The target is antibiotic biosynthesis monooxygenase from Actinomycetes.

Target sequence: MSTLTLNVRFTAKPGREAELRDLLQGMIEPTLAESGCIRYELYLHPTDPSRMVLLEEWADADALDAHFRTPHLRALATAFQEVLVEPFQLRRFTEIE

Starting binder sequence: RKLKEDSISRMYYVLSSDKEEAVKKLVELVAEFESKRRGLRALSARSEIEGDKATIYARFLDLKTGEIVNIVYNVDIYPGEKDTLFFLKSTIVN

All structures and binding outcomes reported here are computed predictions; none comes from an experiment.

## Variant 1: Lys2Arg

With arginine in place of Lys2, in the binder's first strand, the variant ranks about level with the starting design, which remains the incumbent. Either residue forms a backbone hydrogen bond with target Ile96, an interaction that does not involve the side chain. Binder Tyr13 loses its packing against target Phe88 at no evident cost.

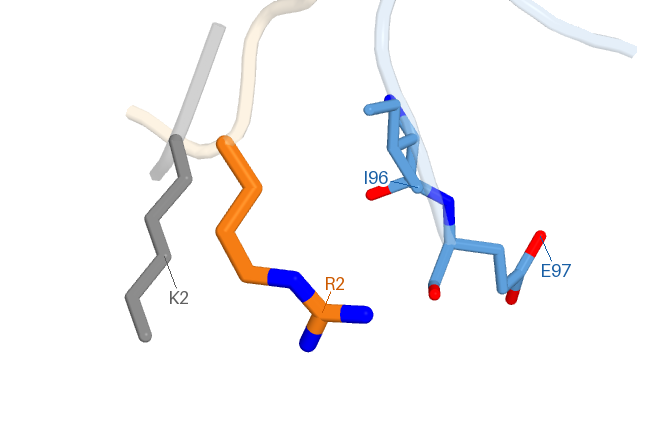
Arginine (orange) in place of binder Lys2 (gray), with target Ile96 and Glu97 in blue. Here and below, any dashes link polar atoms that lie close in one sampled model; the discussion ignores those that don't recur across predictions.

## Variant 2: Tyr13Ala

Alanine in place of Tyr13, at the far end of the binder's first strand, leaves predicted binding essentially unchanged and is not adopted. The tyrosine lies against target Ala77, Phe80, Gln81 and Phe88 and hydrogen-bonds to the backbone of Ala77 and Gln81, whereas alanine only grazes Ala77. New contacts from binder Arg10, including a salt bridge with target Glu86, may offset the loss.

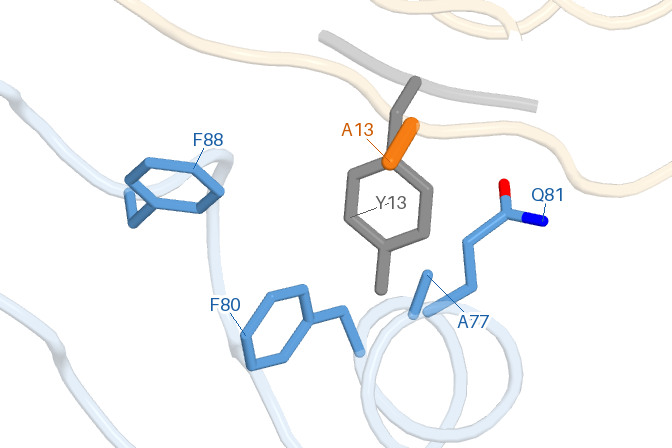
Alanine in place of binder Tyr13, with target Ala77, Phe80, Gln81 and Phe88.

## Variant 3: Asp6Phe

Phenylalanine in place of Asp6, in the binder's first strand, scores on a par with the incumbent, which stays. Aspartate pairs with the backbone of target Arg92, packs against Arg92 and Phe93, and hydrogen-bonds to Thr94. Phenylalanine retains only the Phe93 contact, and the salt bridge from binder Glu5 to target Arg91 also disappears. The contacts do not explain why these losses are tolerated.

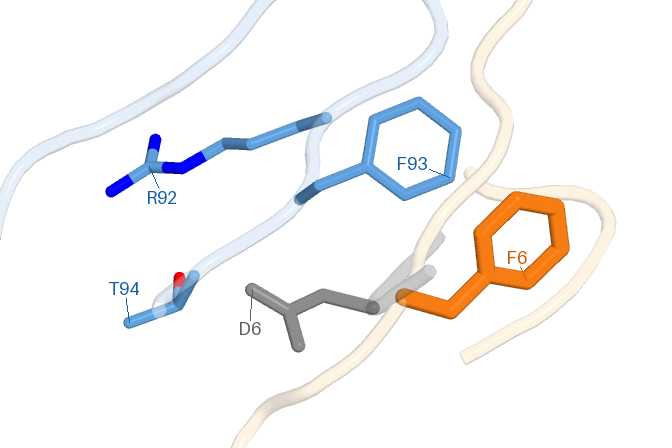
Phenylalanine in place of binder Asp6, with target Arg92, Phe93 and Thr94.

## Variant 4: Lys4Gln

Glutamine in place of binder Lys4 makes no appreciable difference to the ranking, so lysine is retained. At this first-strand position, both residues hydrogen-bond backbone to backbone with target Thr94 and rest against Ile96. Glutamine appears long enough to provide the same packing, and the positive charge seems dispensable, although a new salt bridge between binder Asp52 and target Arg69 could mask a small cost.

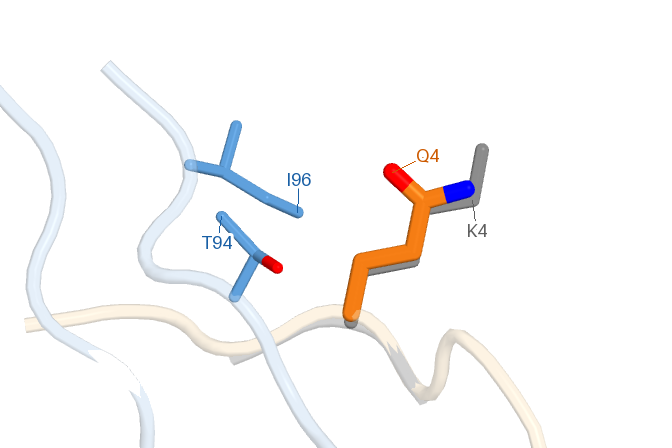
Glutamine in place of binder Lys4, with target Thr94 and Ile96.

## Variant 5: Tyr78Gly

Predicted binding is weaker with glycine in place of Tyr78, in the binder's fourth strand, and the incumbent stands. The tyrosine packs against Asp65, Phe68 and Arg69 on a target helix, and its backbone hydrogen-bonds to target Arg74. The glycine variant cannot be placed reliably on the target, so its contacts are unknown. Removing the ring plausibly costs a broad packing surface, and glycine may also loosen the strand.

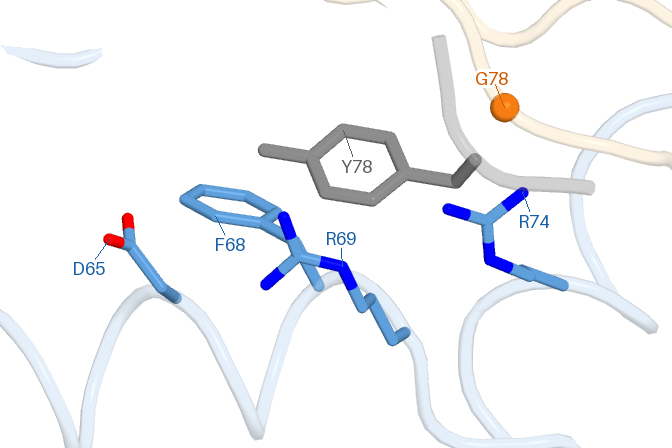
Glycine in place of binder Tyr78, with target Asp65, Phe68, Arg69 and Arg74.

## Variant 6: Leu3Arg

Arginine in place of Leu3, in the binder's first strand, ranks worse and is dropped. Leucine sits against target Thr5, Phe93 and Glu95. Arginine keeps these contacts and adds a hydrogen bond to Thr5 and a salt bridge with target Glu57, while binder Asp6 loses contact with target Phe93. The added polar bonds may not repay the cost of partly burying a charge beside an aromatic ring.

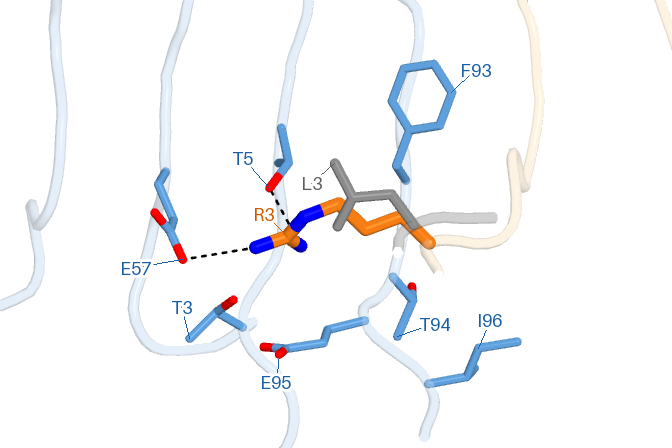
Arginine in place of binder Leu3, with target residues including Thr5, Glu57, Phe93 and Glu95.

## Variant 7: Lys2Phe

The variant with phenylalanine in place of binder Lys2 is neither superior nor inferior by the score, and it is not carried forward. The backbone hydrogen bond with target Ile96 persists, but the ring finds no packing partner, which suggests that this side chain points away from the interface. A salt bridge gained between binder Arg10 and target Glu86 brings no net benefit.

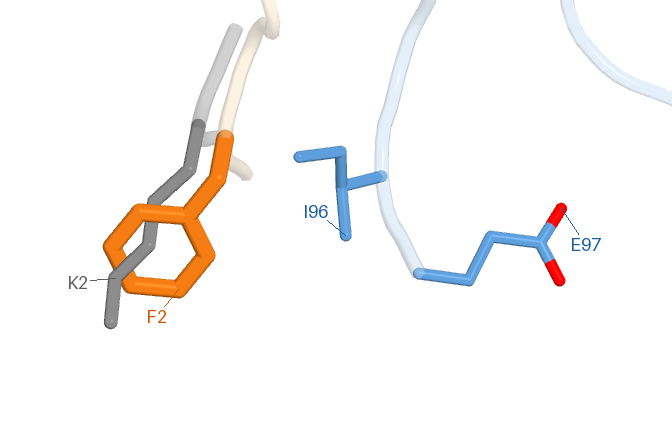
Phenylalanine in place of binder Lys2, with target Ile96 and Glu97.

## Variant 8: Glu5Pro

Proline in place of Glu5, within the binder's first strand, scores below the incumbent and is rejected. Glutamate forms a salt bridge with target Arg91 and packs against Phe93; proline preserves only the packing. Loss of the charge pair is a likely contributor. Proline also lacks a backbone amide hydrogen and generally fits poorly within a paired strand.

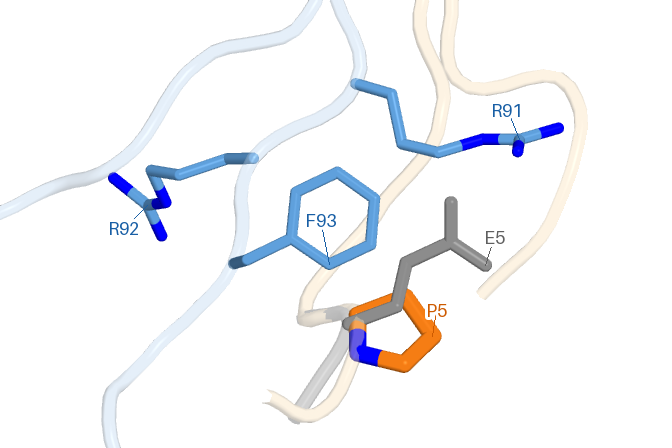
Proline in place of binder Glu5, with target Arg91, Arg92 and Phe93.

## Variant 9: Arg1Ser

With serine in place of Arg1, in the binder's N-terminal loop, predicted binding is stronger, and this variant becomes the incumbent. Arginine forms a salt bridge with target Glu57 and leans on Glu95. Serine gives up the bridge but stays against Glu95 and hydrogen-bonds to it, as suits a hydroxyl next to a carboxylate.

Farther along, binder Arg10 engages target Glu86, Pro87 and Gln89, while binder Asp6 and Tyr13 shed some contacts. The gain may reflect this redistribution as well as the local hydrogen bond.

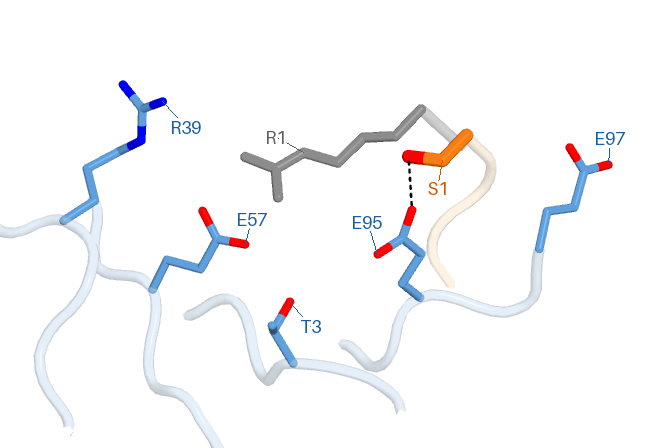
Serine in place of binder Arg1, with target residues including Glu57, Glu95 and Glu97.

## Variant 10: Tyr12Phe

Phenylalanine in place of Tyr12, in the binder's first strand, ranks better and joins Ser1 in the new incumbent. Both rings pack against target Pro87, and aromatic faces are generally good partners for proline. Because the mutation removes only a hydroxyl, the site may prefer a less polar ring. The contacts do not establish this, since the only change is that binder Leu3 parts from target Thr5.

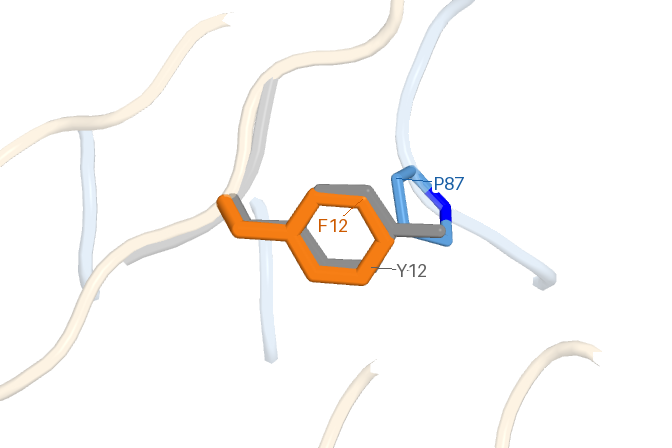
Phenylalanine in place of binder Tyr12, with target Pro87.

## Variant 11: Glu5Leu

Leucine in place of binder Glu5 is inferior by the score, so glutamate stays. Leucine still covers target Phe93 but cannot pair with the charge of Arg91, and the neighboring salt bridge from binder Asp6 to target Arg92 is lost too. New hydrogen bonds to the target backbone at Phe88 and Thr94 apparently do not compensate. As with proline, the result points to a preference for an acidic side chain here.

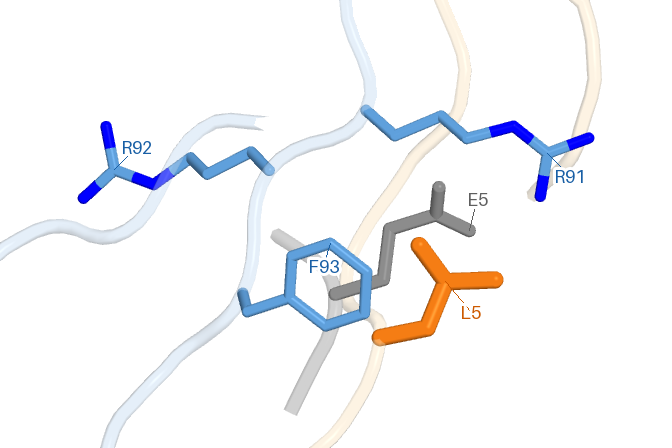
Leucine in place of binder Glu5, with target Arg91, Arg92 and Phe93.

## Variant 12: Lys2Val

Valine in place of binder Lys2 roughly ties with the incumbent and does not replace it. Valine maintains the backbone hydrogen bond with target Ile96 and adds packing against the same residue. Although branched hydrophobic side chains suit both strands and isoleucine neighbors, this contact near the chain ends seems too peripheral to matter.

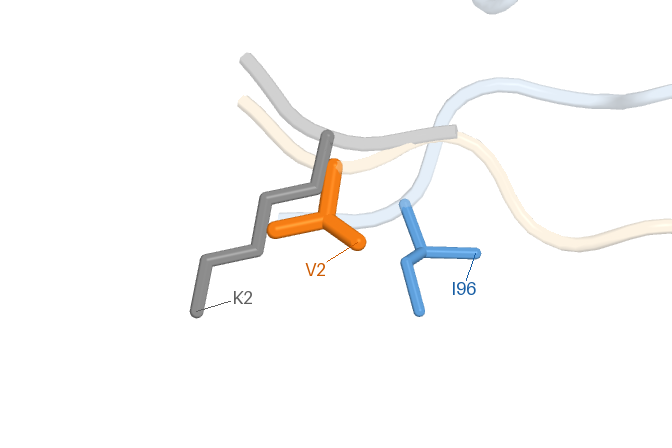
Valine in place of binder Lys2, with target Ile96.

## Variant 13: Glu5Val

Predicted binding is much weaker with valine in place of binder Glu5, and the mutation is discarded. Contact with target Phe93 again survives while the salt bridge with Arg91 does not. Binder Leu85 and Phe87 also lose their packing against target Arg74 and Leu90, respectively, although binder Met11 and Tyr13 gain contacts. Valine favors strands, so the missing charge is a more plausible common cause than backbone disruption for the results at this position.

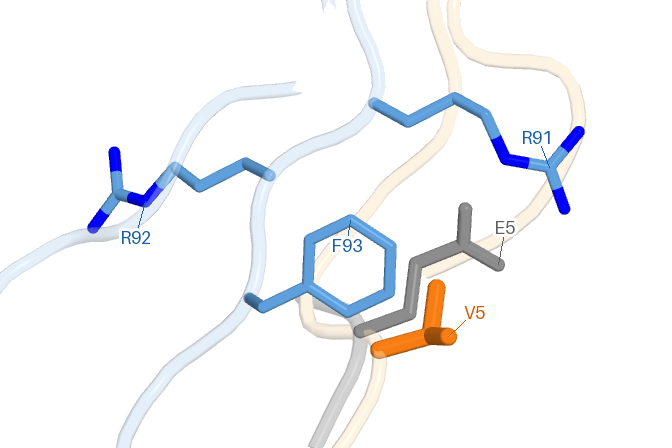
Valine in place of binder Glu5, with target Arg91, Arg92 and Phe93.

## Variant 14: Ser1Tyr

Tyrosine in place of binder Ser1 scores far below the incumbent, and serine is kept. The ring touches target Glu95, but serine's hydrogen bond to it is gone, presumably because the tyrosine hydroxyl sits much farther from the backbone. Across the interface, binder Asp83 loses its salt bridge with target Arg74, and binder Leu85 its packing there. Taken with the arginine comparison, this suggests that a small hydrogen-bond donor suits the position.

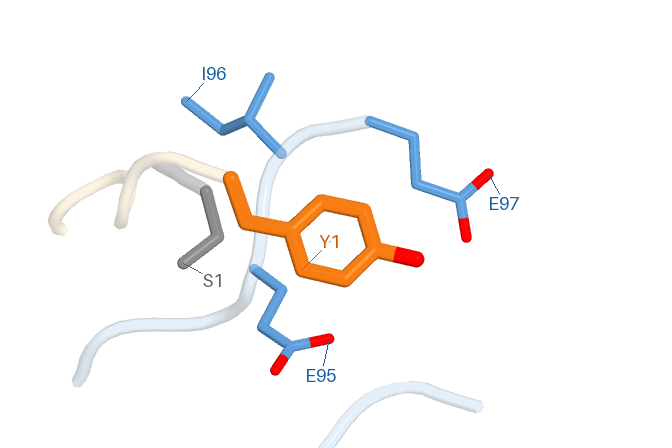
Tyrosine in place of binder Ser1, with target Glu95, Ile96 and Glu97.

## Variant 15: Lys2Leu

The ranking hardly moves with leucine in place of binder Lys2, and the incumbent is unchanged. Like lysine, leucine meets the target only through the backbone hydrogen bond with Ile96, so its hydrophobic surface appears to go unused. A distant new hydrogen bond from the backbone of binder Pro79 to target Arg74 has no evident effect.

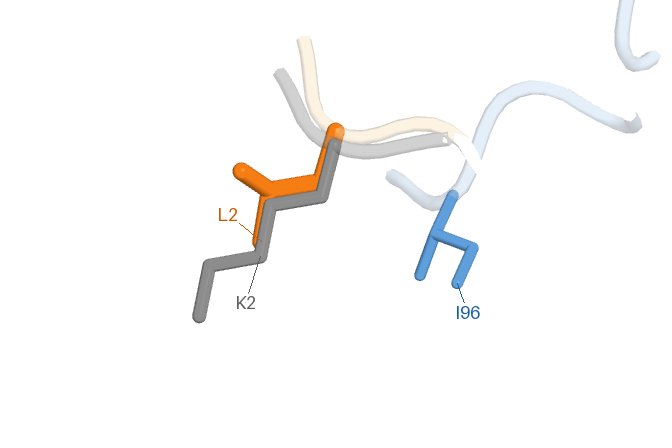
Leucine in place of binder Lys2, with target Ile96.

## Variant 16: Lys2Arg

Arginine in place of Lys2, now in a binder carrying Ser1 and Phe12, ranks far worse and is not retained. The backbone hydrogen bond with target Ile96 is intact. The differences lie elsewhere: binder Phe87 loses contact with target Leu90, while binder Met11 and Asp83 gain contacts. These shifts do not clearly account for so large a drop. The same mutation is neutral in the starting design, so its effect may depend on the surrounding sequence.

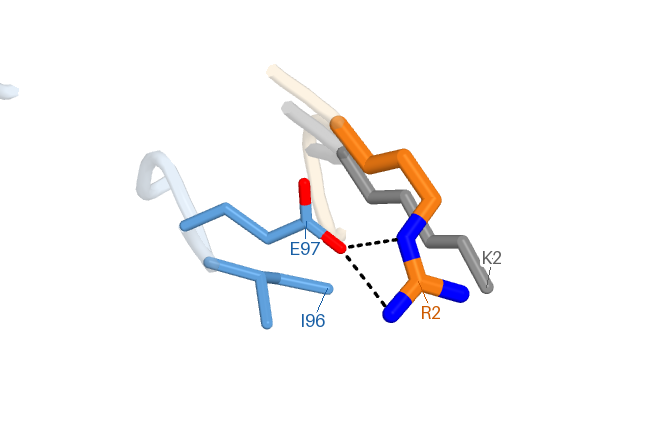
Arginine in place of binder Lys2, with target Ile96 and Glu97.

## Variant 17: Tyr78Met

Methionine in place of binder Tyr78 is markedly inferior by the score, and tyrosine remains. In the incumbent, tyrosine hydrogen-bonds to target Asp65 and lies across Asp65, Phe68 and Arg69. Methionine keeps only the Arg69 packing and the backbone hydrogen bond to target Arg74. Together with the glycine result, this suggests that the helix needs a broad ring with a polar tip, which a flexible hydrophobic chain cannot imitate.

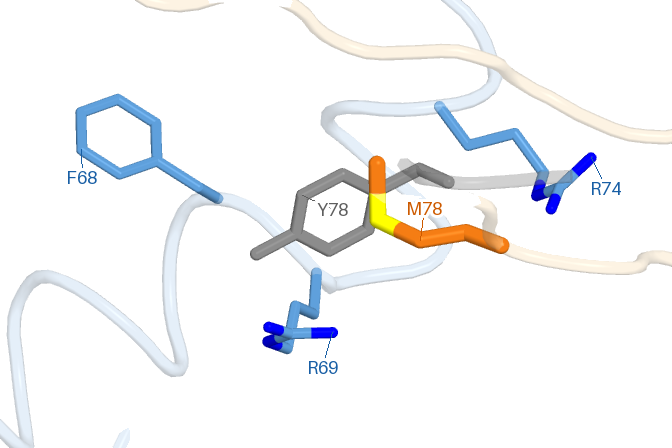
Methionine in place of binder Tyr78, with the old binder laid onto the new pose and target Phe68, Arg69 and Arg74 drawn.

## Variant 18: Leu29Lys

Lysine in place of Leu29, in the binder's first helix, scores above the incumbent and is carried forward with Ser1 and Phe12. Leucine has no consistent contact with the target, and lysine only brushes target Gln81, while the backbone of binder Tyr13 loses its hydrogen bond to that residue. A polar side chain may be better suited to the rim of the interface, but such slight contact leaves the gain largely unexplained.

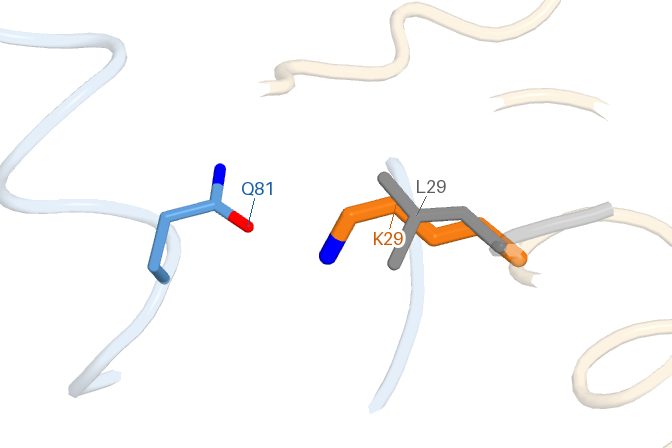
Lysine in place of binder Leu29, with target Gln81.

## Variant 19: Phe12Lys

With lysine in place of binder Phe12, predicted binding is far weaker, and the incumbent holds. Phenylalanine rests against target Pro87, which lysine scarcely reaches, and binder Phe33 also loses its packing against target Glu86. A new hydrogen bond from binder Lys29 to target Gln81 does not rescue the variant. The comparisons among tyrosine, phenylalanine and lysine are consistent with a preference for a nonpolar ring over the proline.

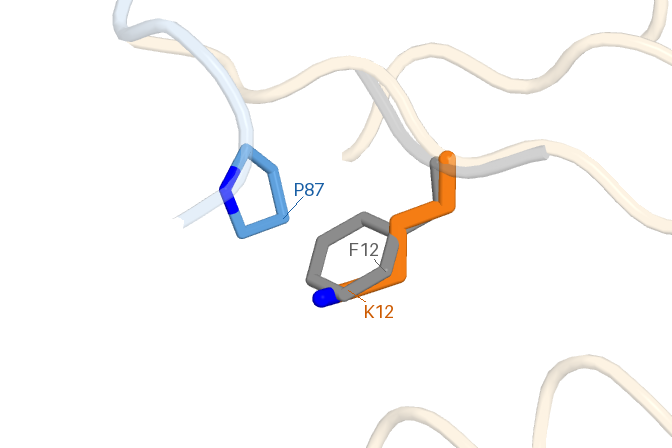
Lysine in place of binder Phe12, with target Pro87.

## Final design and target preferences

The best design overall is variant 18, which carries serine in place of Arg1, phenylalanine in place of Tyr12 and lysine in place of Leu29. It ranks far better than the starting design, and its interface is predicted with confidence.

Final binder sequence: SKLKEDSISRMFYVLSSDKEEAVKKLVEKVAEFESKRRGLRALSARSEIEGDKATIYARFLDLKTGEIVNIVYNVDIYPGEKDTLFFLKSTIVN

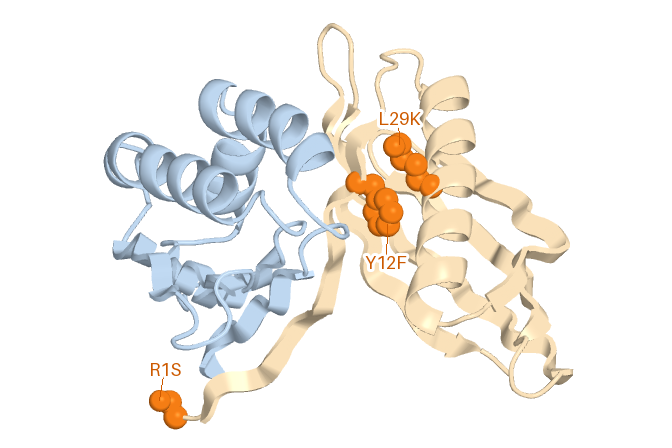
The whole final complex, with the target in pale blue, the binder in pale orange and the side chains that differ from the start as orange spheres.

The predictions favor a binder whose first strand pairs with the target's C-terminal strand, through backbone hydrogen bonds to target Leu90, Arg92, Thr94 and Ile96. Along this stretch of the binder, they favor a small hydrogen-bond donor at position 1 for target Glu95, leucine over arginine at position 3, glutamate at position 5 opposite target Arg91, and a nonpolar aromatic ring at position 12 against target Pro87.

On the target's helical side, the preferred residue at binder position 78 is tyrosine, which spans target Asp65, Phe68 and Arg69. Lysine is favored over leucine at the peripheral binder position 29. The final model also has binder Phe87 against target Phe68, Phe88 and Leu90, and salt bridges from binder Arg10 and Arg37 to target Glu86 and from binder Asp83 to target Arg74, although no variant tests these directly.

Binder positions 4, 6 and 13 each tolerate the one mutation tried, and position 2 accepts hydrophobic residues, though arginine there is a risk. The predictions disfavor uncharged replacements for binder Glu5, loss of the ring at position 12 or 78, and a bulky residue at position 1.